# Side-chain swaps in a nanobody against a DUF6504 domain-containing protein

Target, a DUF6504 domain-containing protein from a Bacillota bacterium: MKVRQRQIEVLLDQQGEPASFSWPGQREVVAEIIDKWWEGGRWWAGEGEMIVYRLLTRRGGLYEIHFHSGEGTWWLDRVFD

Starting nanobody binder, numbered sequentially along the chain: QVQLAESGGGLVQPGGSLRLSCSASGGSFYFLLMGWYRQAPGKQRELVASIEIANPRYTNYADSVKGRFTISRDNVEKRVYLEMNNLKPEDTAVYYCNAKRFGDDYWGQGTQVTVSS

A model of the two together, with the target as the first chain:
Amino acid sequence: MKVRQRQIEVLLDQQGEPASFSWPGQREVVAEIIDKWWEGGRWWAGEGEMIVYRLLTRRGGLYEIHFHSGEGTWWLDRVFD
Amino acid sequence: QVQLAESGGGLVQPGGSLRLSCSASGGSFYFLLMGWYRQAPGKQRELVASIEIANPRYTNYADSVKGRFTISRDNVEKRVYLEMNNLKPEDTAVYYCNAKRFGDDYWGQGTQVTVSS
């Protein structure tokens, strides 16, 4: 399931991995990084590389977020039921 | 090929100030986290300060430098700075710039800071 992408703020731990993330009126603390991977984005369209994280939060939510390395911004891609 | 270059180290008296600068070249300029580590002779390399590139208000400091050191970032020049005030002999070390991207660590060659009367 895909939720409309929105820009978020991500707090990183000392190793540079997501520890929590927030957007207006919402905050989630990461309990576990389930998976992470590179996606090339649409490099044929000039988009930069993306680092995608699948996260389990302390409140039990499952999320996918990504860092857009070409823009230096974080995005929320999916919220799983 | 990513390269990090430090500058601004030197010899200073106790109570003095220095400003370190780190620049990145030769690759992606959008790291997740950048920061400063230091290593004194016979000691392990330790974190001094770090800053998130996407959100520069998110900083972290070692307890020993809080209130004396300030890390900051210049978005336009893609540089990271460490302003060191009220320096003490125990701050004497080689200071290394670090940048982190997807499990990779990038390190500068280091710049010597010596605090001595």

Every structure and binding effect described here was predicted by computation rather than measured.

## 1. Aspartate in place of Glu52

With aspartate in place of Glu52 in the binder's CDR2, the modelled interface deteriorated sharply. The glutamate had rested against target Leu11 and Leu12 and hydrogen-bonded to the Leu12 backbone, whereas the mutant could not be placed reliably. Aspartate keeps the charge but is a methylene shorter, so reach probably mattered. The starting sequence remained the working design.

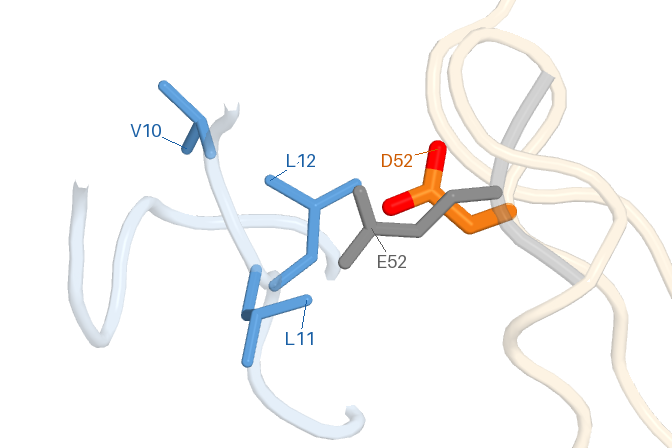
Aspartate (orange) in place of binder Glu52 (gray), with target Val10, Leu11 and Leu12 in blue. Only one of the repeated predictions is pictured each time, with dashes for its possible hydrogen bonds; only those that persist from model to model count as bonds in the text.

## 2. Methionine in place of Phe102

Methionine in place of Phe102 in CDR3 was predicted to be helpful. Both side chains lay against target Lys36, Trp37, Trp38 and Ile51. Elsewhere, binder Leu32 gained contact with target Ile51 and Tyr53, and binder Ala54 with target Phe67, while framework Leu47 left target Gln14. Flexible methionine may have let the binder settle more closely onto this largely hydrophobic surface. The mutant became the working design.

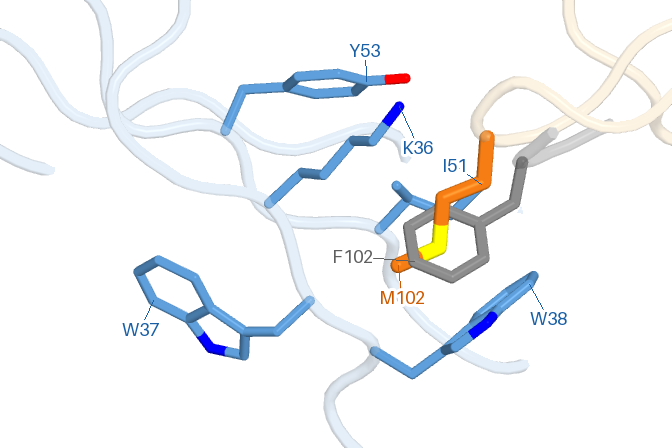
Methionine in place of binder Phe102, with target Lys36, Trp37, Trp38, Ile51 and Tyr53.

## 3. Histidine in place of Tyr58

The modelled interaction got weaker with histidine in place of Tyr58 in CDR2. Histidine still met target Leu11 but lacked the tyrosine's hydrogen bond to target Glu9, and binder Leu32 lost target Ile51 and Tyr53. A smaller, more polar ring was probably a poorer partner for Leu11. Tyrosine was retained.

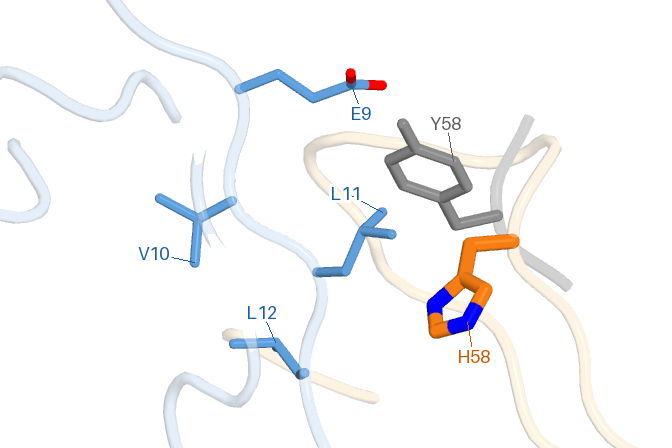
Histidine in place of binder Tyr58, beside target Glu9 through Leu12.

## 4. Phenylalanine in place of Tyr58

Phenylalanine in place of Tyr58 was predicted to be harmless, though no improvement. The ring lay on target Val10 and Leu11 without the hydrogen bond to Glu9. Binder Asn55 picked up target Glu9 and a hydrogen bond to the Val10 backbone, while binder Leu32 and Ala54 lost target Tyr53 and Phe67, respectively. The hydroxyl therefore seemed dispensable, although Asn55 may have compensated. The swap was not adopted.

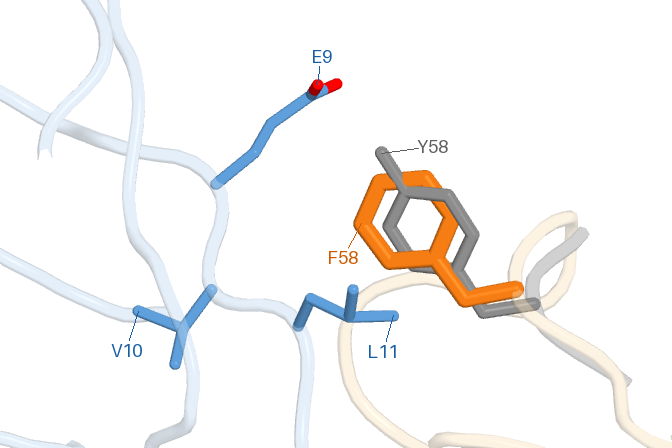
Phenylalanine in place of binder Tyr58, beside target Glu9, Val10 and Leu11.

## 5. Isoleucine in place of Glu52

Isoleucine in place of Glu52 made the modelled interaction much weaker, and no dependable arrangement of the complex emerged. A hydrophobic residue might appear to suit target Leu11 and Leu12, but isoleucine's side chain cannot reproduce the hydrogen bond to the Leu12 backbone. Together with the aspartate mutant, this suggested a need for both length and a polar tip. Glutamate stayed.

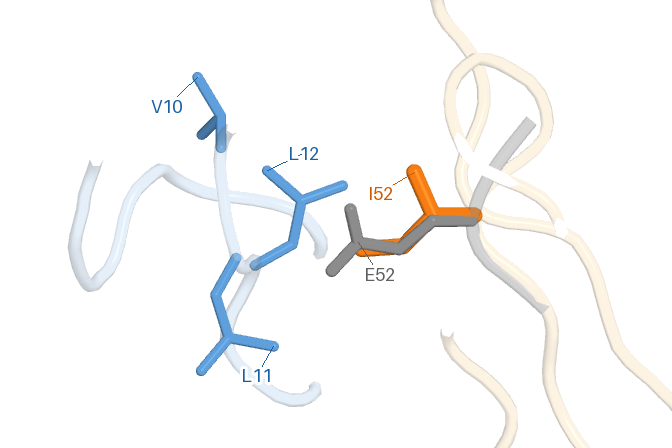
Isoleucine in place of binder Glu52, laid onto the earlier design's pose, with target Val10, Leu11 and Leu12.

## 6. Tryptophan in place of Arg101

In CDR3, tryptophan in place of Arg101 was predicted to be very harmful. Arginine had leaned on target Trp38, whereas the mutant's position on the target was uncertain. A flexible, cationic side chain can pair well with an indole ring, and a rigid, bulky replacement may not have fitted. The swap was discarded.

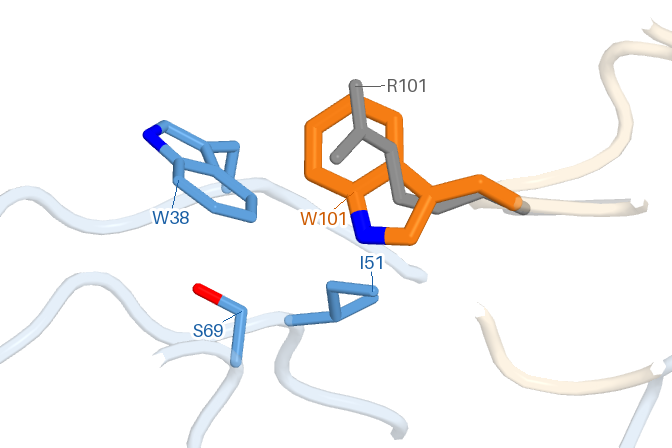
Tryptophan in place of binder Arg101, with target Trp38, Ile51 and Ser69.

## 7. Asparagine in place of Tyr58

With asparagine in place of Tyr58, the modelled interface deteriorated greatly. Asparagine only grazed target Val10 and Leu11, and target Glu9 lost both the tyrosine's hydrogen bond and its salt bridge with binder Arg57. The series at this position pointed to a large, fairly hydrophobic ring that covered Leu11 and perhaps steadied the neighbouring arginine. The working design kept Tyr58.

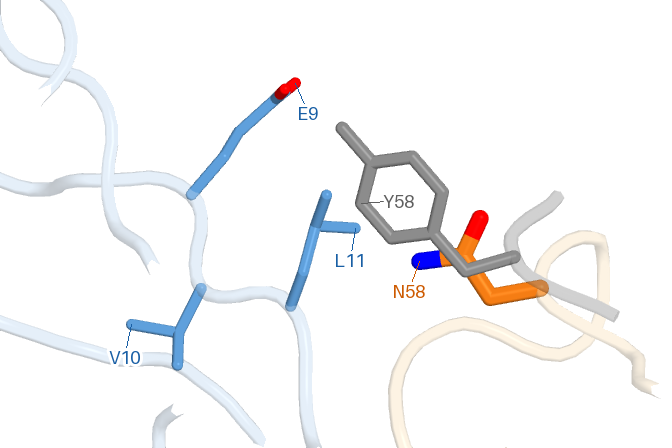
Asparagine in place of binder Tyr58, with target Glu9, Val10 and Leu11.

## 8. Lysine in place of Arg101

Lysine in place of Arg101 weakened the modelled interaction. The side chain met target Ile51 instead of Trp38, and binder Tyr58 added packing against target Glu9. Positive charge alone was apparently insufficient, possibly because arginine's flat guanidinium group suited Trp38 better than an amine did. Arginine was retained.

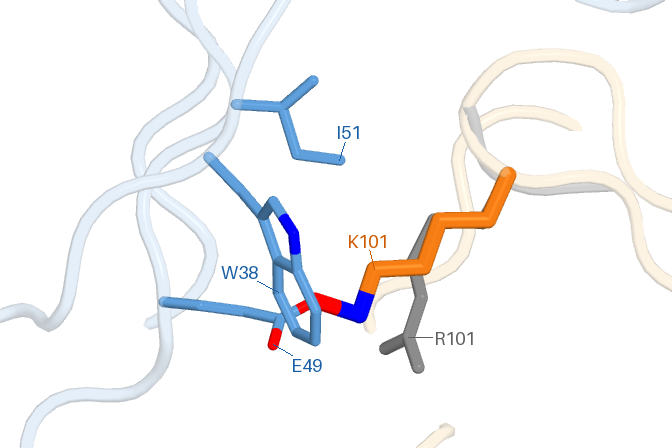
Lysine in place of binder Arg101, with target Trp38, Glu49 and Ile51.

## 9. Threonine in place of Gly103

Threonine in place of Gly103 in CDR3 left the modelled interaction about as strong as before. Glycine's backbone hydrogen bond to target Glu17 gave way to a glancing contact with target Lys36. Binder Phe29 and Tyr30 made new contacts with target Ser69, and framework Leu47 regained target Gln14, but binder Leu32, Ala54 and Met102 lost target Tyr53, Phe67 and Trp37, respectively. Gains and losses seemed to cancel, and glycine stayed.

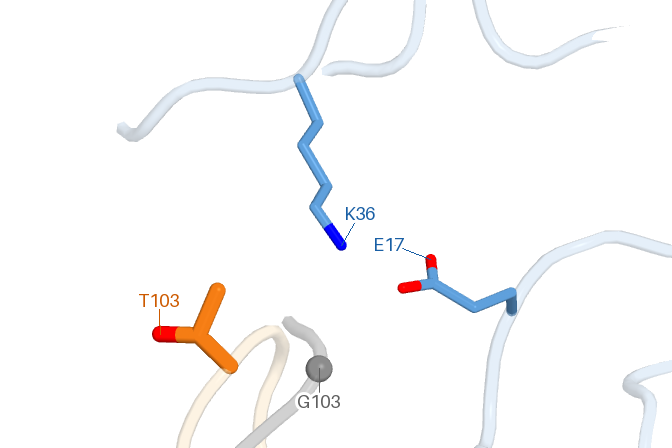
Threonine in place of binder Gly103, with target Glu17 and Lys36.

## 10. Phenylalanine in place of Leu33

With phenylalanine in place of Leu33 in CDR1, the modelled interaction got far weaker. Leucine had nestled against target Leu12, Gln14 and Gly16, where a strand runs into a loop, but the mutant found no well-defined placement. The ring was plausibly too large for that space. Leucine was kept.

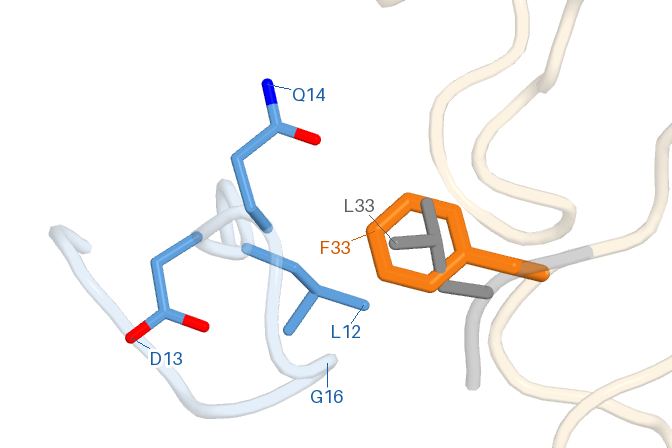
Phenylalanine in place of binder Leu33, with target Leu12, Asp13, Gln14 and Gly16.

## 11. Glycine in place of Tyr30

Glycine in place of Tyr30 in CDR1 improved the modelled interface. Tyrosine had pressed against target Phe67, Ser69 and Gly72, whereas glycine merely brushed target Trp38, Ile51, Phe67 and Ser69. Binder Leu32 and Ala54 also lost target Ile51 and Phe67, respectively. These contacts did not explain the gain, although removing the ring may have eased the loop's fit. The swap entered the working design alongside Met102.

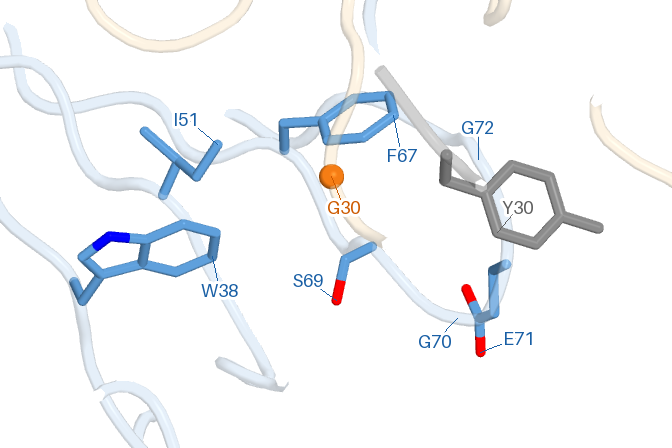
Glycine in place of binder Tyr30, with target Trp38, Ile51, Phe67 and Ser69 through Gly72.

## 12. Aspartate in place of Gly30

Aspartate in place of Gly30 was predicted to be harmful. It made fuller contact with target Trp38 than glycine had, while binder Leu33 lost target Leu12. Bringing a short, charged side chain onto a largely nonpolar patch may have cost more than the contact returned. Glycine remained.

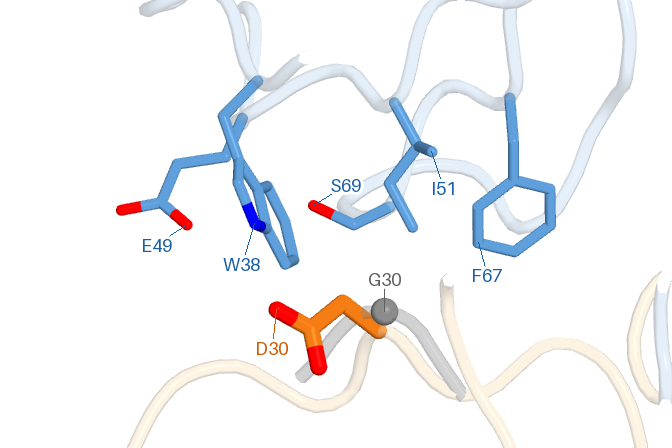
Aspartate in place of binder Gly30, with target Trp38, Glu49, Ile51, Phe67 and Ser69.

## 13. Proline in place of Leu32

With proline in place of Leu32 in CDR1, the modelled interaction got stronger. Proline kept target Phe67 and Trp74 and exchanged Tyr53 for Ile51. Hydrogen bonds formed between the backbones of binder Gly30 and target Ser69, and from binder Asn55 to the target Val10 backbone, while binder Tyr58 packed against target Glu9. The compact, nonpolar ring may have held the loop in a favourable shape while still suiting the aromatic patch. This mutant became the working design.

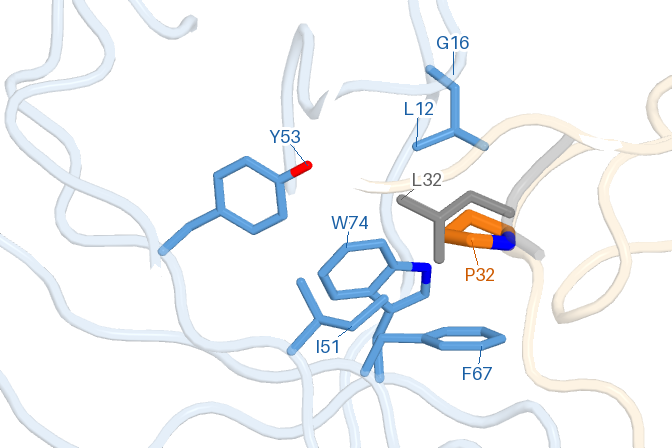
Proline in place of binder Leu32, with target residues including Ile51, Tyr53, Phe67 and Trp74.

## 14. Glutamate in place of Leu33

Glutamate in place of Leu33 caused the modelled interface to deteriorate severely. Leucine had sat against target Leu12 and Gly16, and without it the prediction gave no trustworthy complex. A carboxylate there would probably have been shielded from water with no compensating charge. The swap was dropped.

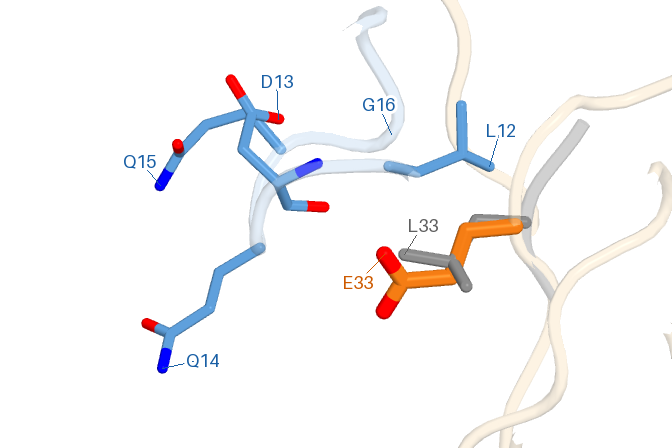
Glutamate in place of binder Leu33, laid onto the earlier design's pose, with target Leu12 through Gly16.

## 15. Glutamine in place of Gly30

Glutamine in place of Gly30 was predicted to be roughly neutral. It skimmed target Ile51, Phe67 and Ser69 and lacked glycine's backbone hydrogen bond to Ser69. Neither that bond nor glycine itself thus appeared essential, and a flexible, uncharged side chain may have been easier to accommodate than tyrosine or aspartate. The working design was unchanged.

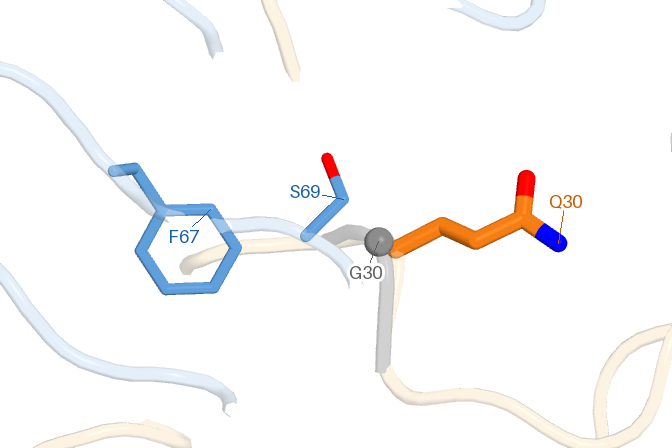
Glutamine in place of binder Gly30, with target Phe67 and Ser69.

## 16. Isoleucine in place of Leu33

Isoleucine in place of Leu33 was predicted to be highly harmful. Contact with target Gly16 persisted, but that with target Leu12 disappeared. Since the two isomers are alike in size and hydrophobicity, the site seemed to select for shape, with branching next to the backbone leaving isoleucine poorly placed to reach Leu12. Leucine stayed.

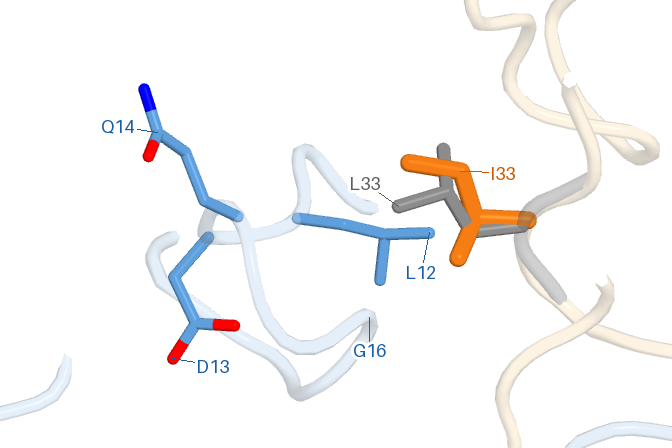
Isoleucine in place of binder Leu33, with target Leu12, Asp13, Gln14 and Gly16.

## 17. Serine in place of Phe29

With serine in place of Phe29 in CDR1, the modelled interaction held about steady. Phenylalanine's backbone had hydrogen-bonded to that of target Ser69. Serine instead met target Trp38 and Glu47 and hydrogen-bonded to the Glu47 and Gly48 backbones. Binder Lys100 gained target Gln14, while binder Arg101 lost target Ile51. The two arrangements appeared comparable, and the swap was not carried forward.

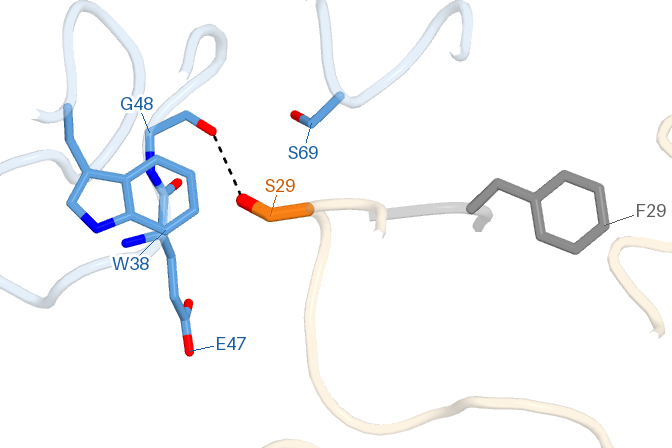
Serine in place of binder Phe29, with the old binder laid onto the new pose beside target Trp38, Glu47, Gly48 and Ser69.

## The final design and what the predictions favoured

The best design combined glycine in place of Tyr30, proline in place of Leu32 and methionine in place of Phe102. Its interface was confidently modelled and far better than that predicted for the starting nanobody.

Final sequence: QVQLAESGGGLVQPGGSLRLSCSASGGSFGFPLMGWYRQAPGKQRELVASIEIANPRYTNYADSVKGRFTISRDNVEKRVYLEMNNLKPEDTAVYYCNAKRMGDDYWGQGTQVTVSS

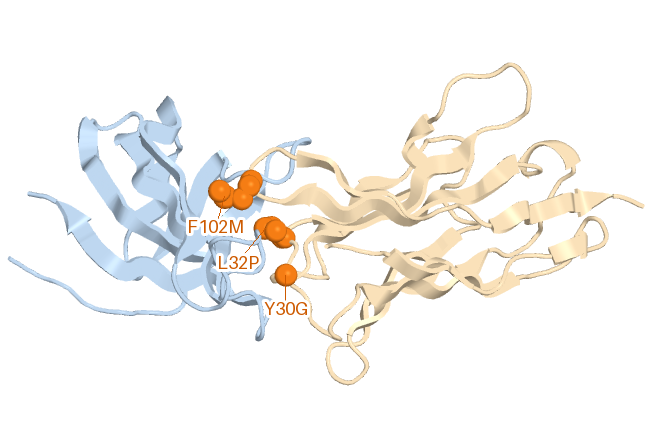
The whole final complex, with the target in pale blue, the binder in pale orange and the side chains that differ from the start as orange spheres.

Along the target's strand and loop from Glu9 to Gly16, the predictions favoured keeping the original side chains. Binder Leu33 fitted against target Leu12 and Gly16, and binder Glu52 reached the target Leu12 backbone. Neither tolerated any replacement tried. Binder position 58 did best with tyrosine or phenylalanine over target Leu11, next to the salt bridge between binder Arg57 and target Glu9.

On the hydrophobic face formed by target Trp38, Ile51, Phe67 and Trp74, the predictions favoured arginine at binder position 101, flexible methionine at 102 and compact proline at 32. Binder position 30 accepted glycine or glutamine, while positions 29 and 103 each tolerated the small polar residue tried.

The predictions argued against extra bulk, charge or altered branching at binder position 33, a shorter or nonpolar residue at 52, smaller polar residues at 58, lysine or tryptophan at 101, and aspartate or tyrosine at 30. Overall they favoured precise reach and shape, which even chemically conservative swaps often failed to preserve.